Target, a dirigent protein from Marchantia polymorpha: MELKAVKFSYYLHDDLVPPNVTAVLVAGAGGSLTGQSSLGNIIVFDSFLRKTSSNASALIGHGSGEIVTLNDPVERFITFVHDITISGYSGTISASGRFNFTAPSWELGINSGTGSFRGARGYFTASMISLNPSFPILNRLADLFLRLRLLRAIGFSSVGIVVP

Starting design, a 66-residue minibinder: MTDEEERNRLILRAMDLIQRFKADPGDREVKRQLIAHLKEMLSKPHLFNPKQRNMLREALEEVEAA

A model of the two together, with the target as the first chain:
């Protein structure tokens, strides 16, 4: 079995203001989706995955899961699945981890994958790229670094990418 | 205070002001505080990388246009 390094870049688009929210607080009294919080809030999200930071760009999938607030007001625990079609690959990628959302970027490890991502190992880095006060989208850039098993097929060639 | 601690506090306050501004866009005092805070953050390029500074600049432009 040969594993190839691949990289994808895509954007997570959130809308945090009614009526078309992509994230809701479902537990924790007095909690906030974006403000100062303390231990015990749970936020469920179902974000759009798009090719660029423009909300008019191609929809390539959905990222869904939950975020838990922690004692440190800048830290979160997240678990999620990205259901994504990109560059001829299609499937799901599961990940989880703890991160500081005020950091320039953060890393989360891949737990598992399905479809094109079956057996994948890797991680992604994410960074916040938008805080729009009047346009309620909280966008994040995701750089997904994977090692994939490429299935051999007649007439296909492998696609390689540099792992950073 | 470390750069990380200062960055954390500045971003947390910005997000708090943004939430208050979204809840009441007509609150002129919150709008003024948010504009002033975003400008302060932009004046500290040692704390924010180019992507973060672009994010802050876009936020400032949006608030000023509202």

The site is mostly loops, with a little adjoining strand. Binder helix 1 runs past target Pro73 and Val74, Ser32 and Thr34, and Phe101 and Thr102, reaching as far as target Leu131 and Pro133. Binder helix 3 covers target Pro104 and the stretch from Met128 to Pro133. All structures here are computed models of the complex, and all outcomes are predictions drawn from them, not measurements. Each mutant is built on the best design so far, called the baseline, and compared with it.

Of the two, the starting design and a mutant with alanine in place of Met15, the better predicted binder is the starting design. Met15, on helix 1, rests against target Thr34 and Phe101, while the alanine mutant cannot be placed reliably on the target. A methyl group is probably too short to fill this space.

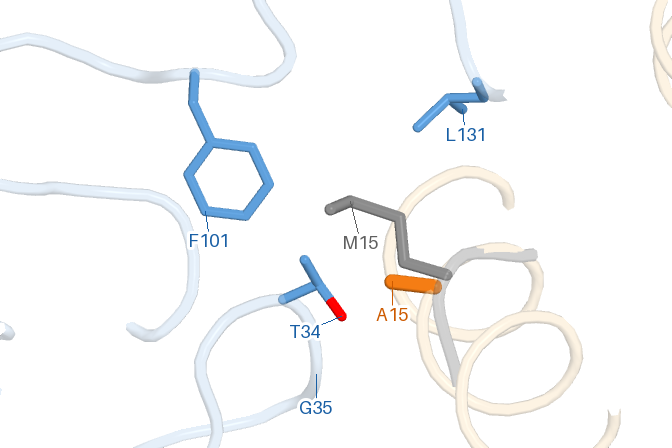
Alanine in place of Met15, overlaid on the earlier pose, with the old side chain gray, the new one orange, and target Thr34, Gly35, Phe101 and Leu131 blue. Each close-up shows one of several predicted models, with close polar atoms joined by dashes; the text goes by what most predictions agree on, which may be fewer bonds.

According to the structural model, glycine in place of Asn8 increases binding. On helix 1, Asn8 touches target Val74 and hydrogen-bonds to target Thr102; glycine only grazes them. Binder Glu4, Glu5 and Arg7 now meet target Val74, Pro73 and Thr102 respectively, although binder Leu12 and Met15 give up some packing. Removing the side chain may let the start of the helix settle closer. Gly8 enters the baseline.

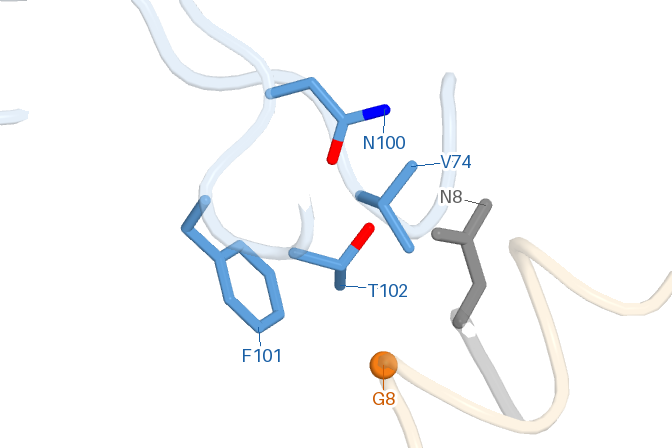
Glycine in place of Asn8, beside target Val74, Asn100, Phe101 and Thr102.

The predicted binding call for threonine in place of Ile18, together with glutamate in place of Lys22, is a large loss. On helix 1, Ile18 covers target Leu131 and Pro133. Lys22 lies along target Val17, Pro133 and Pro136 and hydrogen-bonds to the target backbone at Asn132 and Phe135. The mutant has no dependable pose, and this comparison cannot divide the blame.

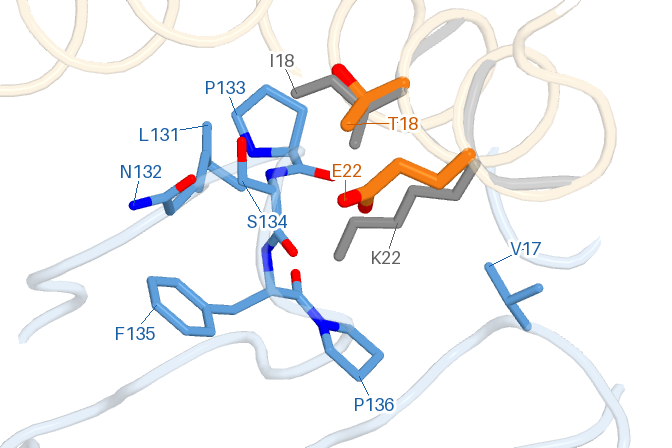
Threonine in place of Ile18 and glutamate in place of Lys22, overlaid on the earlier pose near target Leu131 through Pro136.

With glutamine in place of Lys22 and phenylalanine in place of Met55, the binder's modeled hold is much looser. Met55, on helix 3, normally stretches along target Met128, Ile129, Ser130 and Leu131. No convincing complex forms in the model, which could reflect the rigid ring, the missing lysine, or both.

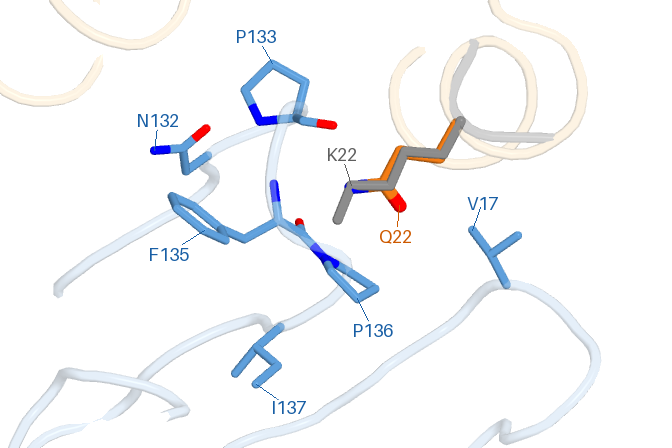
Glutamine in place of Lys22, overlaid on the earlier pose near target Asn132, Pro133 and Phe135.

Between the baseline and a mutant with methionine in place of Ala59, the better predicted binder is the baseline. This helix 3 alanine sits against target Pro133. Methionine reaches target Leu131 instead, and binder Met55 loses target Met128, suggesting that the extra bulk disturbs the seating of the helix.

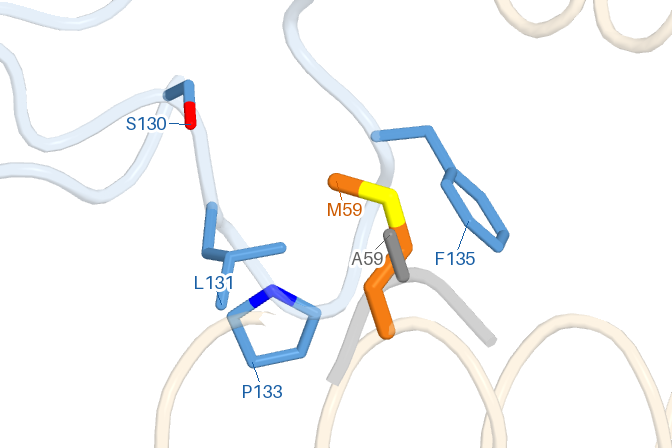
Methionine in place of Ala59, with target Ser130, Leu131, Pro133 and Phe135.

In the model, glutamate in place of Lys22, this time alone, decreases binding. The mutant's position on the target is uncertain. A carboxylate cannot donate hydrogen bonds to backbone carbonyls as lysine can, which may matter at target Asn132 and Phe135. The drop is smaller than when Ile18 also changes, so the threonine likely carries its own cost.

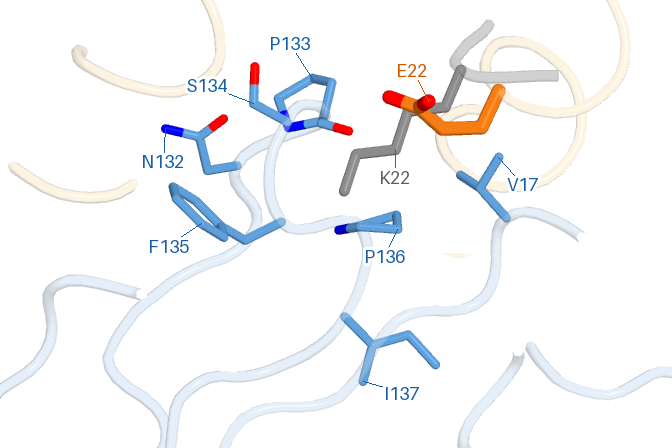
Glutamate in place of Lys22, near target Val17 and Asn132 through Ile137.

The computed binding call for glutamine in place of Glu4 is essentially no change. Near the start of helix 1, either side chain touches target Val74 and hydrogen-bonds to target Asn100, though glutamine no longer packs against the latter. The charge seems to matter little, and the baseline keeps Glu4.

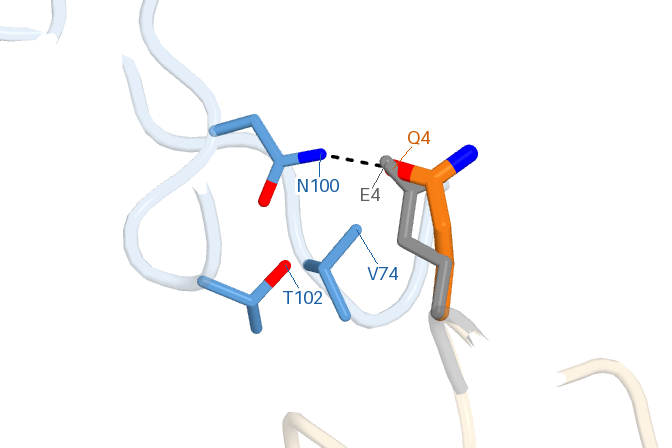
Glutamine in place of Glu4, with target Val74, Asn100 and Thr102.

The next changes are valine in place of Ile11 and methionine in place of Leu12, and the expected hold is looser. In baseline helix 1, Ile11 meets target Phe101 and Thr102, and Leu12 meets target Thr34 and Phe101. The mutant yields no trustworthy placement. The fit around Phe101 may suffer, but neither change is isolated.

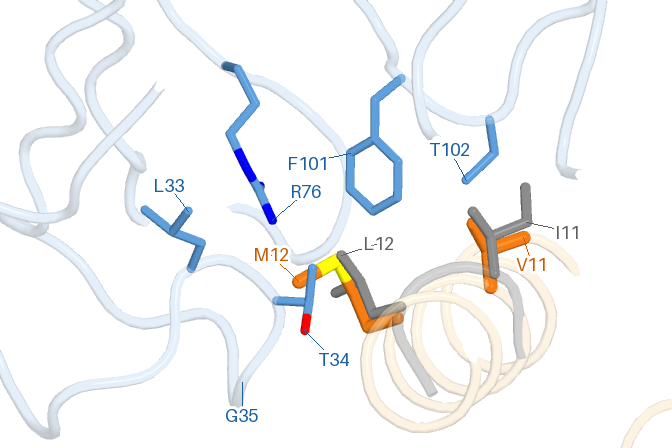
Valine in place of Ile11 and methionine in place of Leu12, near target Thr34, Phe101 and Thr102.

Of the baseline and a mutant with leucine in place of Met15 and glutamate in place of Gln19, the better predicted binder is the mutant. On helix 1, position 15 trades target Thr34 for Gly35 and Phe101, while position 19 leaves target Leu16 to hydrogen-bond with target Ser32. Binder Arg7 gains target Pro104, and binder Leu12 gains target Pro73 and Val74, as binder Glu4 and Glu5 lose contacts. Leucine plausibly suits the aromatic ring and glutamate the hydroxyl, but the credit cannot be assigned. Both carry forward.

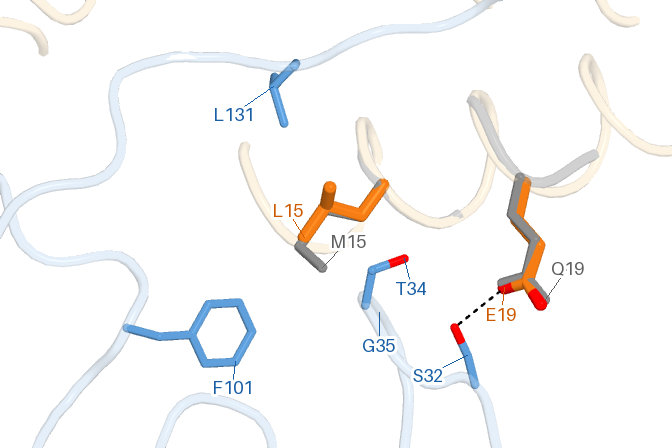
Leucine in place of Met15 and glutamate in place of Gln19, with the old binder overlaid on the new pose near target Ser32, Gly35 and Phe101.

According to the model, leucine in place of Met55 sharply decreases binding. Methionine spans target Met128 through Leu131, whereas leucine keeps only Ile129. A new hydrogen bond from binder Glu4 to target Asn100 does not compensate. The shorter, branched side chain apparently cannot follow this extended surface.

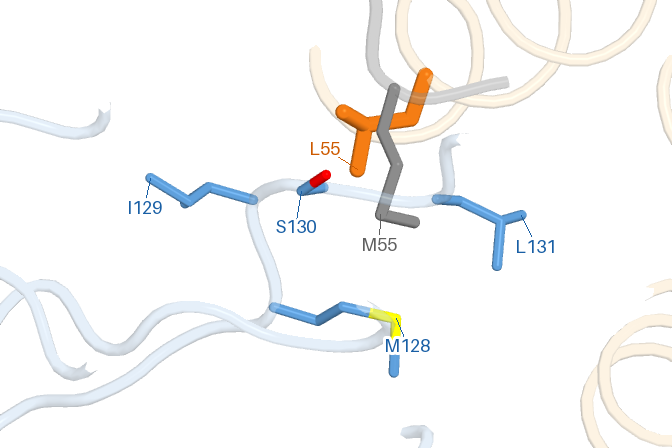
Leucine in place of Met55, beside target Met128 through Leu131.

For lysine in place of Met55, the predicted call is a large loss. The model finds no reliable arrangement for this mutant. Lysine has methionine's flexibility and ample reach, but its charge is probably costly to bury beside target Met128 and Leu131.

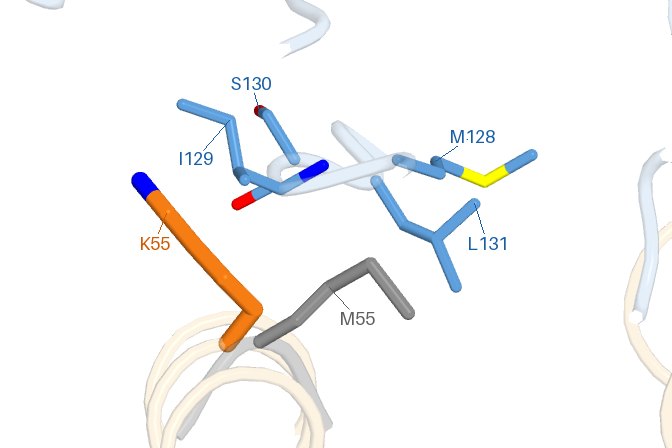
Lysine in place of Met55, overlaid on the earlier pose beside target Met128 through Leu131.

With phenylalanine in place of Leu56, the modeled hold is looser. This helix 3 leucine only brushes target Leu131, and the ring makes fuller contact with it. The contacts therefore do not explain the loss, and Leu56 stays.

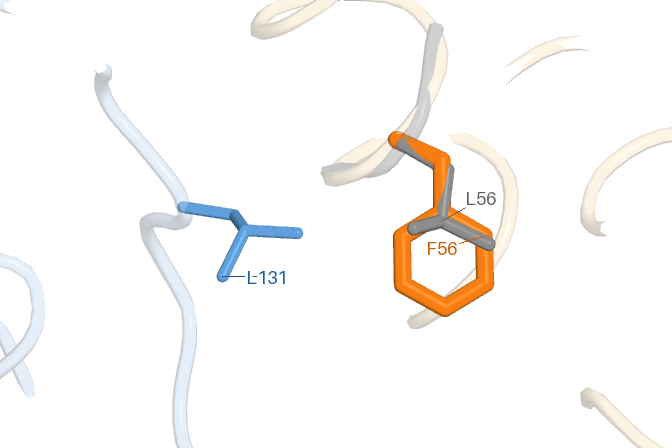
Phenylalanine in place of Leu56, next to target Leu131.

Between the baseline and a mutant with alanine in place of Asn49, the better predicted binder is the mutant. In the loop before helix 3, asparagine hardly reaches target Pro104, while alanine sits against it. Binder Arg7 and Gln52 gain hydrogen bonds to the backbone of target Thr102, and binder Glu4 gains one to target Asn100. A small nonpolar group may fit the proline ring better and draw nearby polar groups into range. Ala49 joins the baseline.

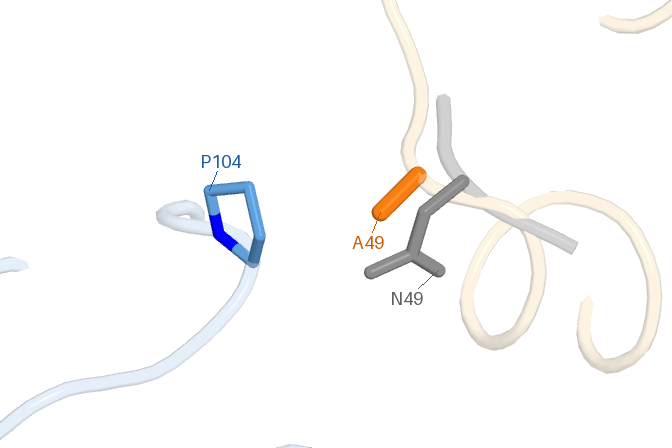
Alanine in place of Asn49, next to target Pro104.

In the structural model, proline in place of Leu12 greatly decreases binding. Leucine covers target Pro73, Val74 and Phe101; proline keeps Phe101 but otherwise shifts to target Gly35, Gln36 and Thr102. Binder Leu15 loses target Gly35, and binder Gln52 loses hydrogen bonds to the target backbone at Thr102 and Ala103. Proline lacks the amide hydrogen a helix relies on and may distort helix 1.

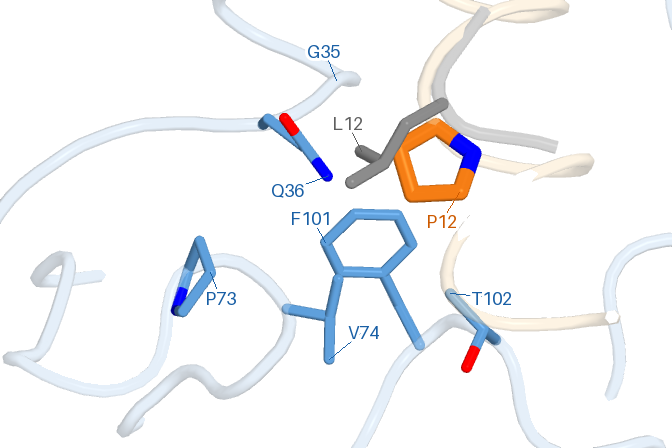
Proline in place of Leu12, among target Gly35, Gln36, Pro73, Val74, Phe101 and Thr102.

The computed call for isoleucine in place of Lys22, with tyrosine in place of Met55, is a large loss. Baseline Lys22 touches target Pro133 and hydrogen-bonds to the backbone of target Asn132, a bond the isoleucine side chain cannot make. Tyrosine puts a broad ring where methionine follows target Met128 through Leu131. The mutant's pose is unresolved, and either change could be responsible.

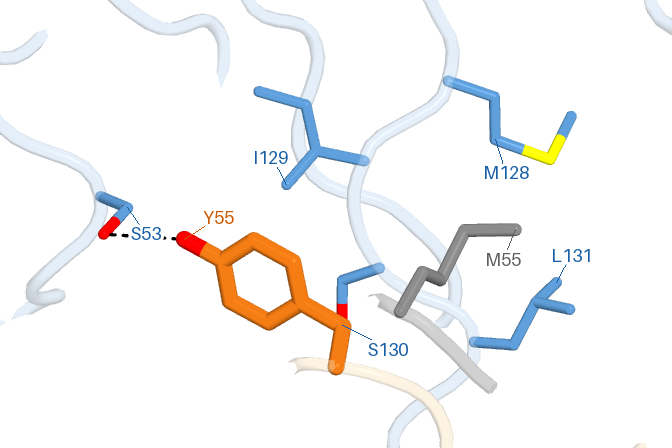
Tyrosine in place of Met55, with target Ser53 and Met128 through Leu131.

The change is histidine in place of Lys51, and the predicted hold is tighter. Early in helix 3, lysine merely skims target Ser127. Histidine lies against target Pro104 and Ser127 and hydrogen-bonds to the proline's backbone. Its compact ring seems to supply a packing surface and a polar partner together. His51 carries forward.

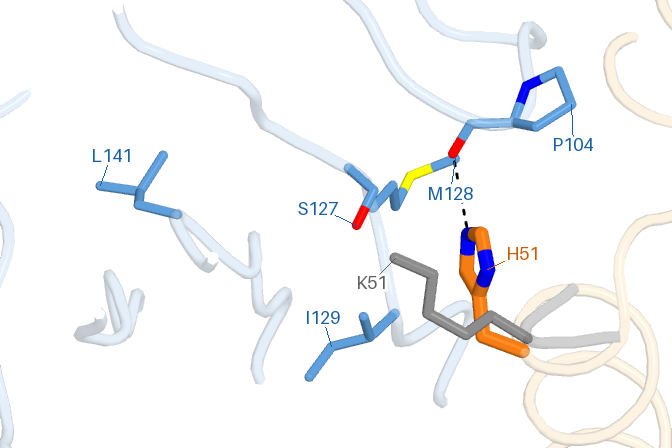
Histidine in place of Lys51, near target Pro104, Ser127 and Met128.

Of the baseline and a mutant with tyrosine in place of Ile11, the better expected binder is the baseline. Isoleucine contacts target Thr102, and tyrosine adds target Phe101. However, binder Arg7 loses target Pro104 and binder Leu15 loses target Thr34, so the ring may gain its contact by displacing its neighbors on helix 1.

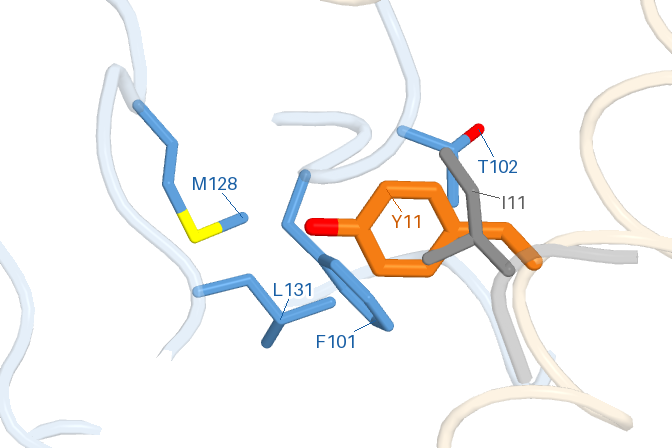
Tyrosine in place of Ile11, with target Phe101, Thr102, Met128 and Leu131.

According to the model, methionine in place of Leu15, with tyrosine in place of His51, strongly decreases binding. Methionine retains target Thr34, Phe101 and Leu131 and adds Gly35 and Met128. Tyrosine retains histidine's contacts and adds a hydrogen bond to target Ser127. Binder Ala49 does lose target Pro104, but the contacts hardly account for so large a drop, and neither change can be singled out.

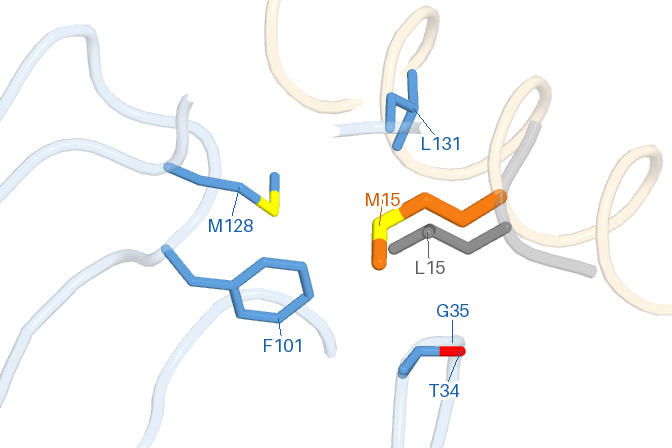
Methionine in place of Leu15, among target Thr34, Gly35, Phe101, Met128 and Leu131.

The predicted binding call for arginine in place of Gln52 is a large loss. This helix 3 glutamine hydrogen-bonds to the backbone of target Thr102 and leans on target Pro104. With arginine, no credible bound arrangement emerges, perhaps because the longer, charged side chain does not fit this close approach.

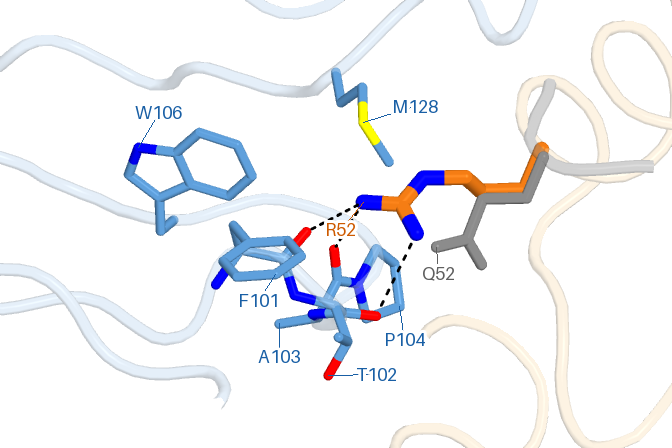
Arginine in place of Gln52, near target Phe101 through Pro104, Trp106 and Met128.

The best design overall carries Gly8, Leu15, Glu19, Ala49 and His51. It is predicted to bind far better than the start, and its interface is modeled with confidence.

Final design: MTDEEERGRLILRALDLIERFKADPGDREVKRQLIAHLKEMLSKPHLFAPHQRNMLREALEEVEAA

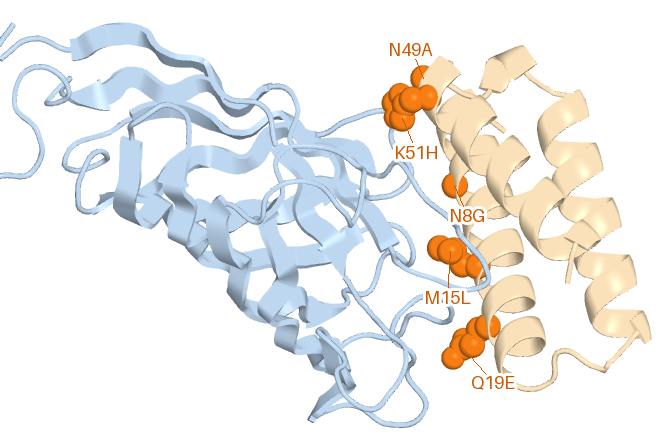
The whole final complex, with the target pale blue, the binder pale orange, and side chains that differ from the start as orange spheres.

The predictions favor a binder that lays moderately sized nonpolar side chains across the target's loops. On helix 1, Ile11, Leu12, Leu15 and Ile18 cover the surface from target Pro73 and Val74, through Phe101 and Thr102, to Leu131 and Pro133. On helix 3, position 55 does best with a long, unbranched, uncharged methionine along target Met128 through Leu131. Small residues are favored where the proteins appear to approach closely: glycine at binder position 8 and alanine at 49 and 59.

Around this core, the favored polar side chains often reach the target's backbone, with binder His51 bonding to target Pro104 and binder Arg7 and Gln52 to target Thr102. Lysine is preferred at position 22, beside target Pro133. Binder Glu19 bonds to target Ser32, though its benefit is seen only together with Leu15, and position 4 accepts glutamate or glutamine.

The predictions argue against proline at binder position 12, alanine at 15, glutamate at 22, arginine at 52, leucine or lysine at 55, and added bulk at 11, 56 or 59. They favor side chains that fit without disturbing their neighbors, even over larger ones that touch more of the target.